# Recognition of an AraC-type protein by a minibinder

The target is a putative AraC-type regulatory protein from Enterobacteriaceae, possibly just one domain of it. Its binding site spans a helix near the amino terminus, several strands and the adjoining loops.

Target sequence: MISDKSVEKLLGKLSREIAQRTPCTGDFPTAVEGLELFRRNEPASPVSCLVPPSIVLVADGAKIMWVGGEPYEYNAEKFLITSLDLPASSEVLQASATRPCVGVAYKLDQRVLDGINCTGKPAARQKTRRGNGCRDRYSY

Starting binder, 69 residues: VDAEEAIDLLDAINDVMFEFIKKAMKSGELPGKNYDASDRAFERFYEEFERVRRRLRRELRRERRRRRR

The predicted pose of the binder on its target:
């Protein structure tokens, strides 16, 4: 059969695979350490979060990451990557129950990132969150 | 999500990531946003994904041979 290199077809397959494995709004771990799926069934206003070093790929729908008051919309054609803990606000822009916002996030090991150019300097890994209320979840 | 489902997901993810990498090799610019990271972070992520994908495929093949379908 024709192997289609169209990004749209590949993203369509990916979004269906994610949706089949995400029964509701939430974050869903997988058997691969560091790899999680997410699903959002409706738009949502910005929520403060801490994005760990990671790559985030939205397969369907759209989200906005607010960093220092600057928006970055990411969707099926634009991924998000950070090499440090990123204080931000996450917003769900495009999502519905029949066409949810779905995607994947893969958390990068700090040692993988440090191997680029930060040998010998321990990054200060001070957590800025207070306590352990329901605001401890990672958001993308 | 179990290992077989994770392999299906990794295959789909890798197909998309490979297309992004091909576009970047032609244009010189990745289709995404990189906060305070070097271009090497994206390459290391892709290499890690490929390594994990190959490992899981080997594990799945061993399980299928033991079960015989």
């Amino acid at each position: 059969m024709i192997s289609d290199k169209s990004v749209e077809k590949l993203l369509g397959k990916l979004s269906r695979e994610i949706a089949q494995r995400t029964p509701c709004t939430g974050d869903f771990p997988t058997a691969v350490e560091g790899l999680e799926l997410f699903r959002r069934n409706e738009p949502a206003s910005p929520v403060s979060c801490l994005v760990p070093p990671s790559i985030v790929l939205v397969a369907d729908g759209a989200k906005i990451m607010w960093v220092g008051g600057e928006p970055y919309e990411y969707n099926a054609e634009k991924f998000l990557i950070t090499s440090l803990d990123l204080p931000a606000s996450s917003e769900v822009l495009q999502a519905s129950a029949t066409r949810p916002c779905v995607g994947v996030a893969y958390k990068l090991d700090q040692r993988v990132l440090d191997g680029i150019n930060c040998t010998g300097k321990p990054a200060a890994r001070q957590k800025t969150r207070r306590g352990n209320g329901c605001r401890d979840r990672y958001s993308y | 999500v179990d290992a077989e489902e994770a392999i299906d997901l990794l295959d789909a993810i890798n197909d998309v990531m490979f297309e992004f990498i091909k576009k970047a090799m032609k244009s010189g610019e990745l289709p995404g946003k990189n906060y305070d990271a070097s271009d090497r972070a994206f390459e290391r992520f892709y290499e890690e994904f490929e390594r994990v994908r190959r490992r899981l495929r080997r594990e799945l093949r061993r399980e299928r041979r033991r079960r015989r379908r």

The binder's first helix lies against the target's Val7, Leu10, Leu11, Leu14 and Arg21. A short binder strand pairs with the target's backbone from Phe79 to Ser83, and a second helix covers the target's Ile55, Tyr106 and Leu108.

All structures and binding effects described here come from prediction rather than measurement. Each mutant is built on, and compared with, the best binder so far, called the working design.

## 1. F20I

The F20I mutant is predicted to bind the target worse. The binder's Phe20, in the first helix, rests against the target's Leu57, Glu77 and Phe79, whereas isoleucine yields no reliable model of the complex. A shorter, branched side chain probably cannot cover the same surface as the ring. Phenylalanine stays.

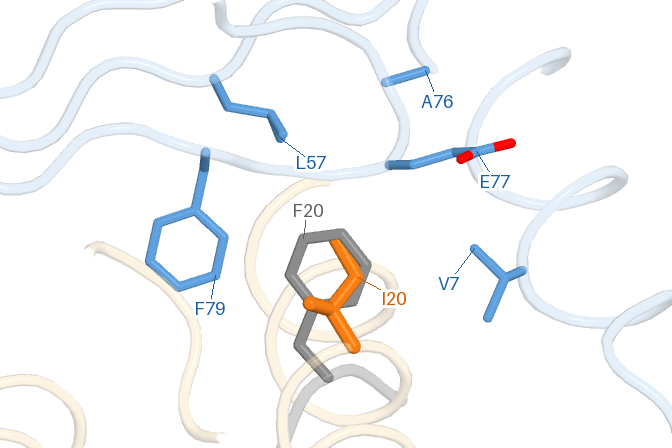
F20I near the target's Leu57, Glu77 and Phe79, with the old side chain gray, the new one orange and target residues blue. These views use one predicted model apiece and draw its polar contacts as dashes; the text counts only contacts that most of the models share.

## 2. D2W and D15Y

Together, D2W and D15Y loosen the binder's predicted hold on the target. Beforehand, the binder's Asp2, in the opening loop, grazes the target's Ala31, and its Asp15, in the first helix, lies against the target's Leu10. With aromatic rings at both positions, the binder cannot be placed with confidence. Either could be responsible, and neither is kept.

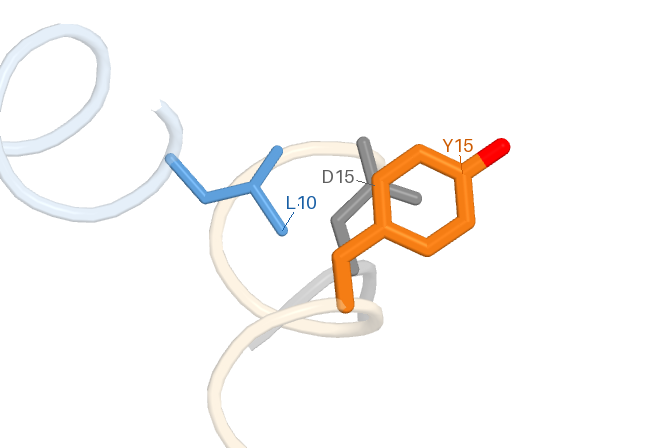
D15Y beside the target's Leu10.

## 3. A12K

A12K is classed as neutral for predicted affinity. The binder's Ala12, in the first helix, touches the target's Leu14; lysine lies against the target's Glu17 instead, without forming a salt bridge. One contact seems simply to replace another, and the working design keeps alanine.

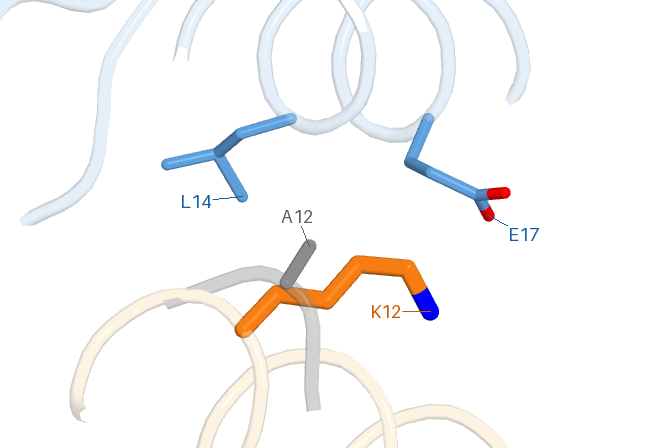
A12K with the target's Leu14 and Glu17.

## 4. D8R

D8R is predicted to be favorable for binding. The binder's Asp8, in the first helix, only brushes the target's Arg21. The longer, positive arginine forms a salt bridge with the target's Glu17, which plausibly outweighs its closeness to the like charge of Arg21. D8R enters the working design.

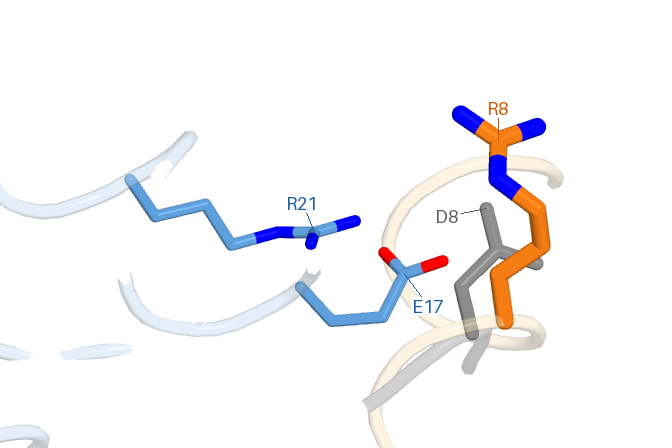
D8R with the target's Glu17 and Arg21.

## 5. A41R

The A41R mutant is expected to bind far worse. The binder's Ala41, in the second helix, makes glancing contact with the target's Ile55 and Leu108. With arginine, no dependable bound arrangement emerges, suggesting that a long, charged side chain fits poorly beside these nonpolar residues. The edit is dropped.

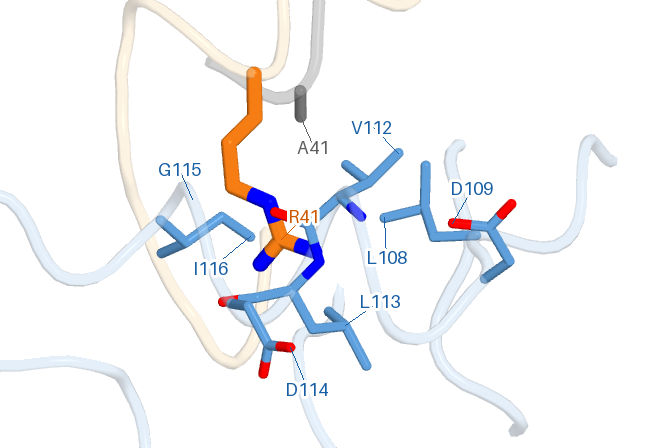
A41R laid onto the earlier design's pose, with the target's Leu108, Val112 and Ile116.

## 6. L9F

L9F leaves the modelled hold on the target looser. In the first helix, the binder's Leu9 nestles among the target's Arg21, Thr30 and Leu37. Phenylalanine is also hydrophobic, but it leaves the binder's position uncertain, perhaps because a rigid ring is too bulky for this space. Leucine remains.

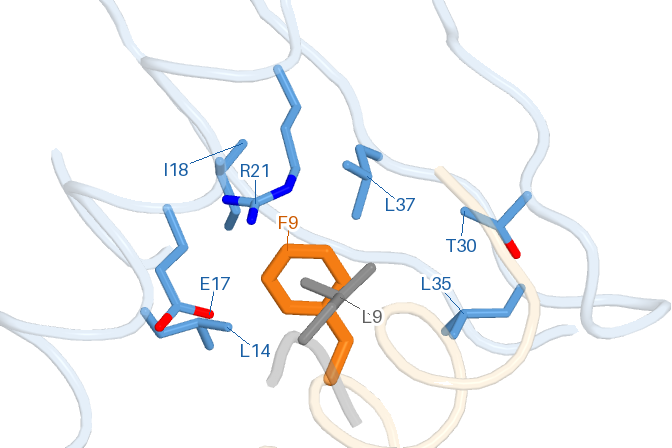
L9F among the target's Arg21, Thr30 and Leu37.

## 7. D15R and E48W

The mutant carrying D15R and E48W is classed as strongly affinity-reducing in the prediction. The binder's Asp15 normally meets the target's Leu10, while its Glu48, in the second helix, meets the target's Tyr106. The mutant has no trustworthy pose. Both edits add bulk and remove a negative charge, but their effects cannot be separated, and both are discarded.

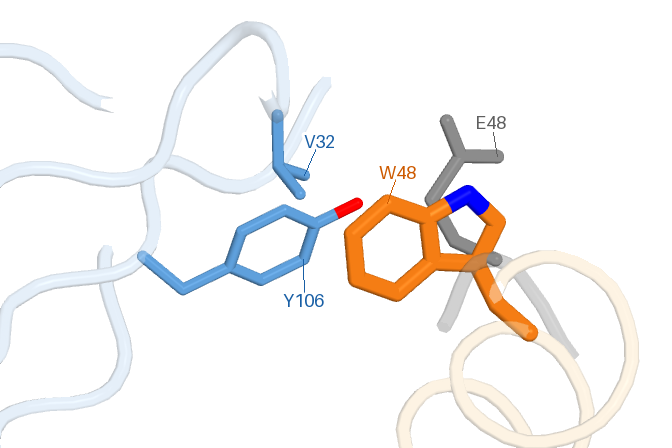
E48W laid onto the earlier design's pose, with the target's Val32 and Tyr106.

## 8. R40P

R40P is computed to be unfavorable for binding. Neither arginine nor proline at binder position 40 keeps steady contact with the target. Proline lacks a backbone amide hydrogen and may distort the second helix, farther along which Glu48 loses contact with the target's Tyr106. Arginine is retained.

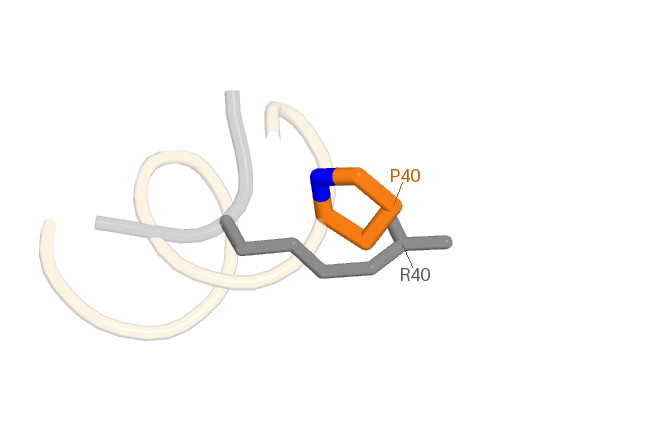
R40P, with the old binder laid onto the new pose and no target residue close enough to draw.

## 9. L10T and K23E

The mutant with L10T and K23E is predicted to bind better. Both edits fall in the first helix. The binder's Leu10 rests on the target's Val32, whereas threonine only skims Val32 and Leu35; position 23 has no lasting target contact before or after.

Elsewhere, the binder's Met17, Leu30 and Lys33 gain contacts with the target's Leu57, Phe79 and Ile81, respectively, while the salt bridge from its Arg8 disappears. The binder may be settling differently, but neither edit can be credited alone. Both join the working design.

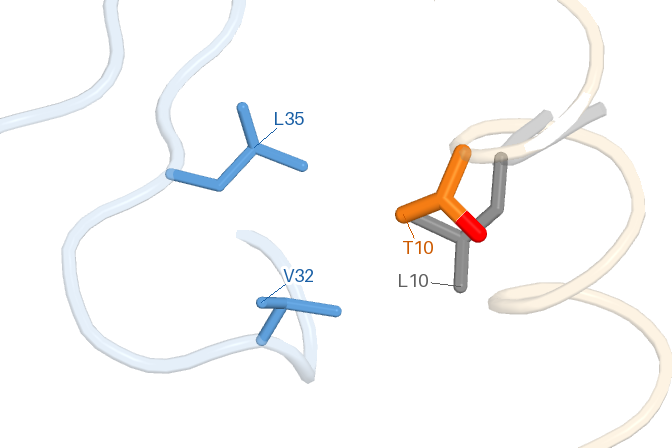
L10T beside the target's Val32 and Leu35.

## 10. F42Y

F42Y makes the predicted hold on the target much looser. The binder's Phe42, in the second helix, sits against the target's Ile55, Phe79 and Ile81; tyrosine keeps Phe79 and Ile81 but loses Ile55. The likely difficulty is the added hydroxyl, which finds no hydrogen-bond partner on this nonpolar patch. The edit is not adopted.

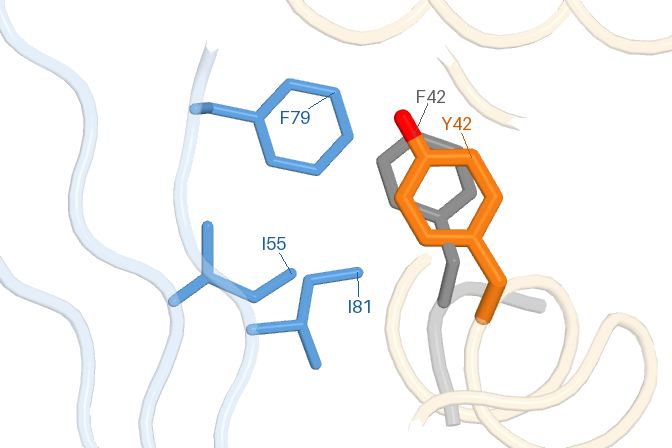
F42Y with the target's Ile55, Phe79 and Ile81.

## 11. F49V

F49V falls in the strongly affinity-reducing class, as modelled. The binder's Phe49, in the second helix, lies on the target's Tyr106, a contact that valine does not maintain. Valine is probably too short, and it is also a poorer helix former. The binder's Tyr35 also loses touch with the target's Leu86. Phe49 stays.

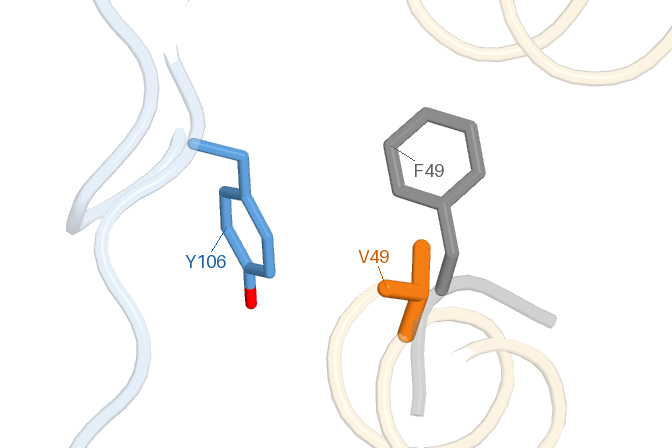
F49V beside the target's Tyr106.

## 12. F42L

F42L is predicted to be neutral for binding. Of the target residues that the binder's Phe42 touches, leucine keeps Ile81 and gives up Ile55 and Phe79. Losing Ile55 is therefore unlikely to explain the tyrosine result: the position seems to tolerate a smaller hydrocarbon better than an added polar group. With no gain, the working design keeps phenylalanine.

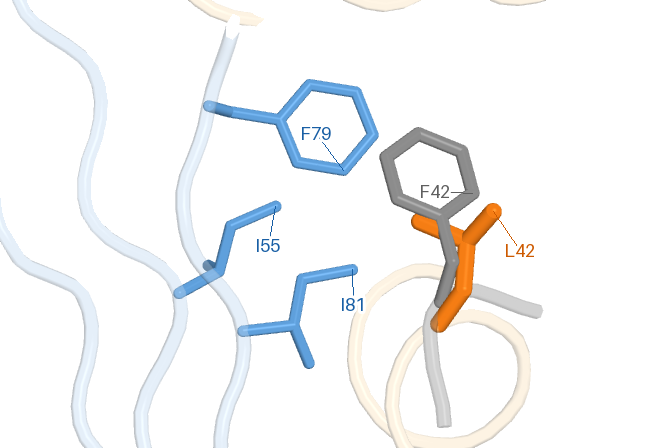
F42L with the target's Ile55, Phe79 and Ile81.

## 13. L56R

The L56R mutant is computed to bind far worse. The binder's Leu56, in the second helix, makes only marginal contact with the target's Val32, and arginine is equally marginal against the target's Ala31. These contacts do not explain so large an effect; leucine may instead support the binder's own fold. The edit is set aside.

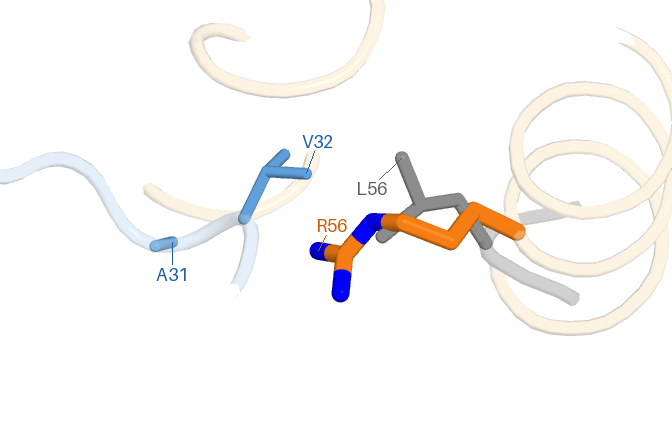
L56R near the target's Ala31 and Val32.

## 14. L56V

L56V leaves the expected hold on the target far looser. Valine gives up the slight contact of the binder's Leu56 with the target's Val32. Since valine is nonpolar, charge alone cannot account for both results here. Leucine's shape may help brace the helices, an idea consistent with the binder's Met17 leaving the target's Leu57 in both mutants. Leu56 remains.

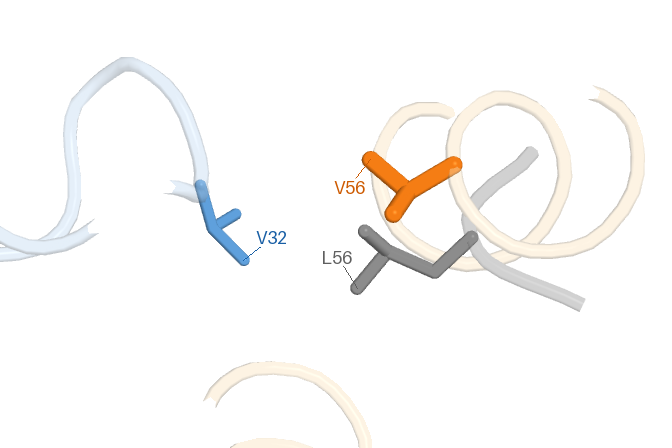
L56V near the target's Val32.

## 15. V16I

V16I is classed as affinity-enhancing in the prediction. Valine and isoleucine at binder position 16, in the first helix, both contact the target's Leu10, Leu11 and Leu14. The extra carbon presumably fills this leucine-lined surface more completely, although neighboring contacts also shift, with the binder's Leu9 reaching the target's Leu35. V16I is carried into the working design.

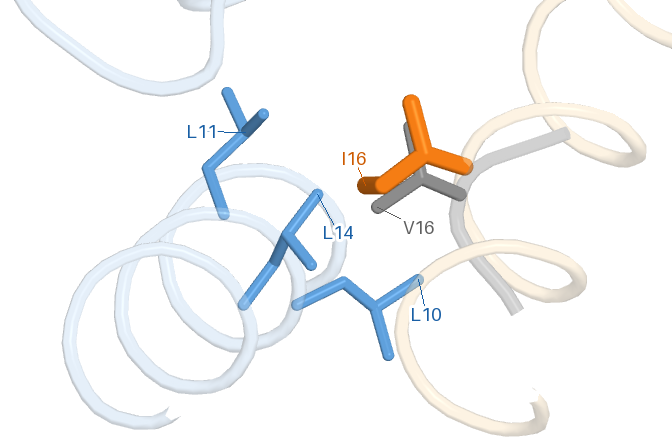
V16I against the target's Leu10, Leu11 and Leu14.

## 16. A41R

On the updated working design, A41R is predicted to be strongly unfavorable for binding. The binder's Ala41 now rests on the target's Ile81; arginine loses that contact and merely grazes the target's Thr82 and Ser83. As in mutant 5, the position appears ill suited to a large, charged side chain. Alanine stays.

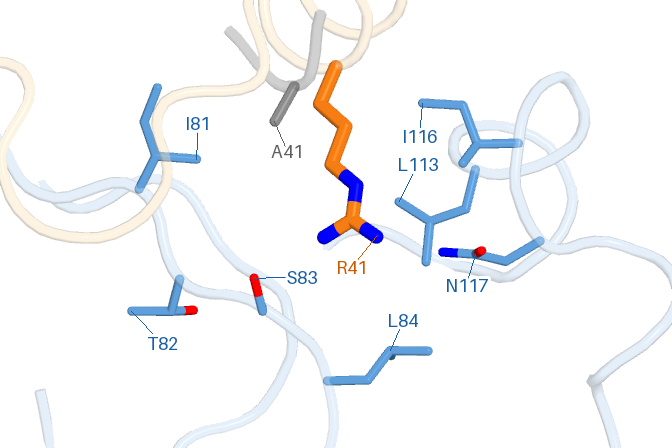
A41R with the target's Ile81, Thr82 and Ser83.

## The resulting design

The best design overall is mutant 15, which carries D8R, L10T, V16I and K23E. It is predicted to bind far better than the starting binder, and its interface is modelled with confidence.

Final binder: VDAEEAIRLTDAINDIMFEFIKEAMKSGELPGKNYDASDRAFERFYEEFERVRRRLRRELRRERRRRRR

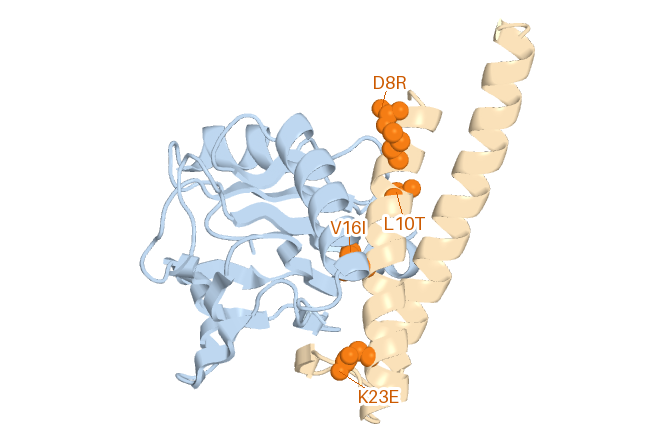
The final complex, with the target pale blue, the binder pale orange and side chains that differ from the start shown as orange spheres.

## What the target wants

The predictions favor a largely hydrophobic interface with closely matched side chains. On the binder's first helix, that means leucine at 9, isoleucine at 16 for the target's helical leucines, and phenylalanine at 20 beside the target's Phe79. On the second helix, they favor alanine at 41, phenylalanine or leucine at 42 against the target's Ile81, and phenylalanine at 49 against its Tyr106. Between the helices, the binder's Pro31, Lys33 and Tyr35 make backbone hydrogen bonds to the target's strand, although no edit tests them.

Binder Arg8 is favored over aspartate, even though its salt bridge does not persist, and Thr10 and Glu23 are supported only as a pair. The predictions argue against extra bulk at 9, arginine at 41, a ring hydroxyl at 42, shorter branched residues at 20 or 49, and proline at 40. They also favor keeping the binder's Leu56, despite how little it touches the target.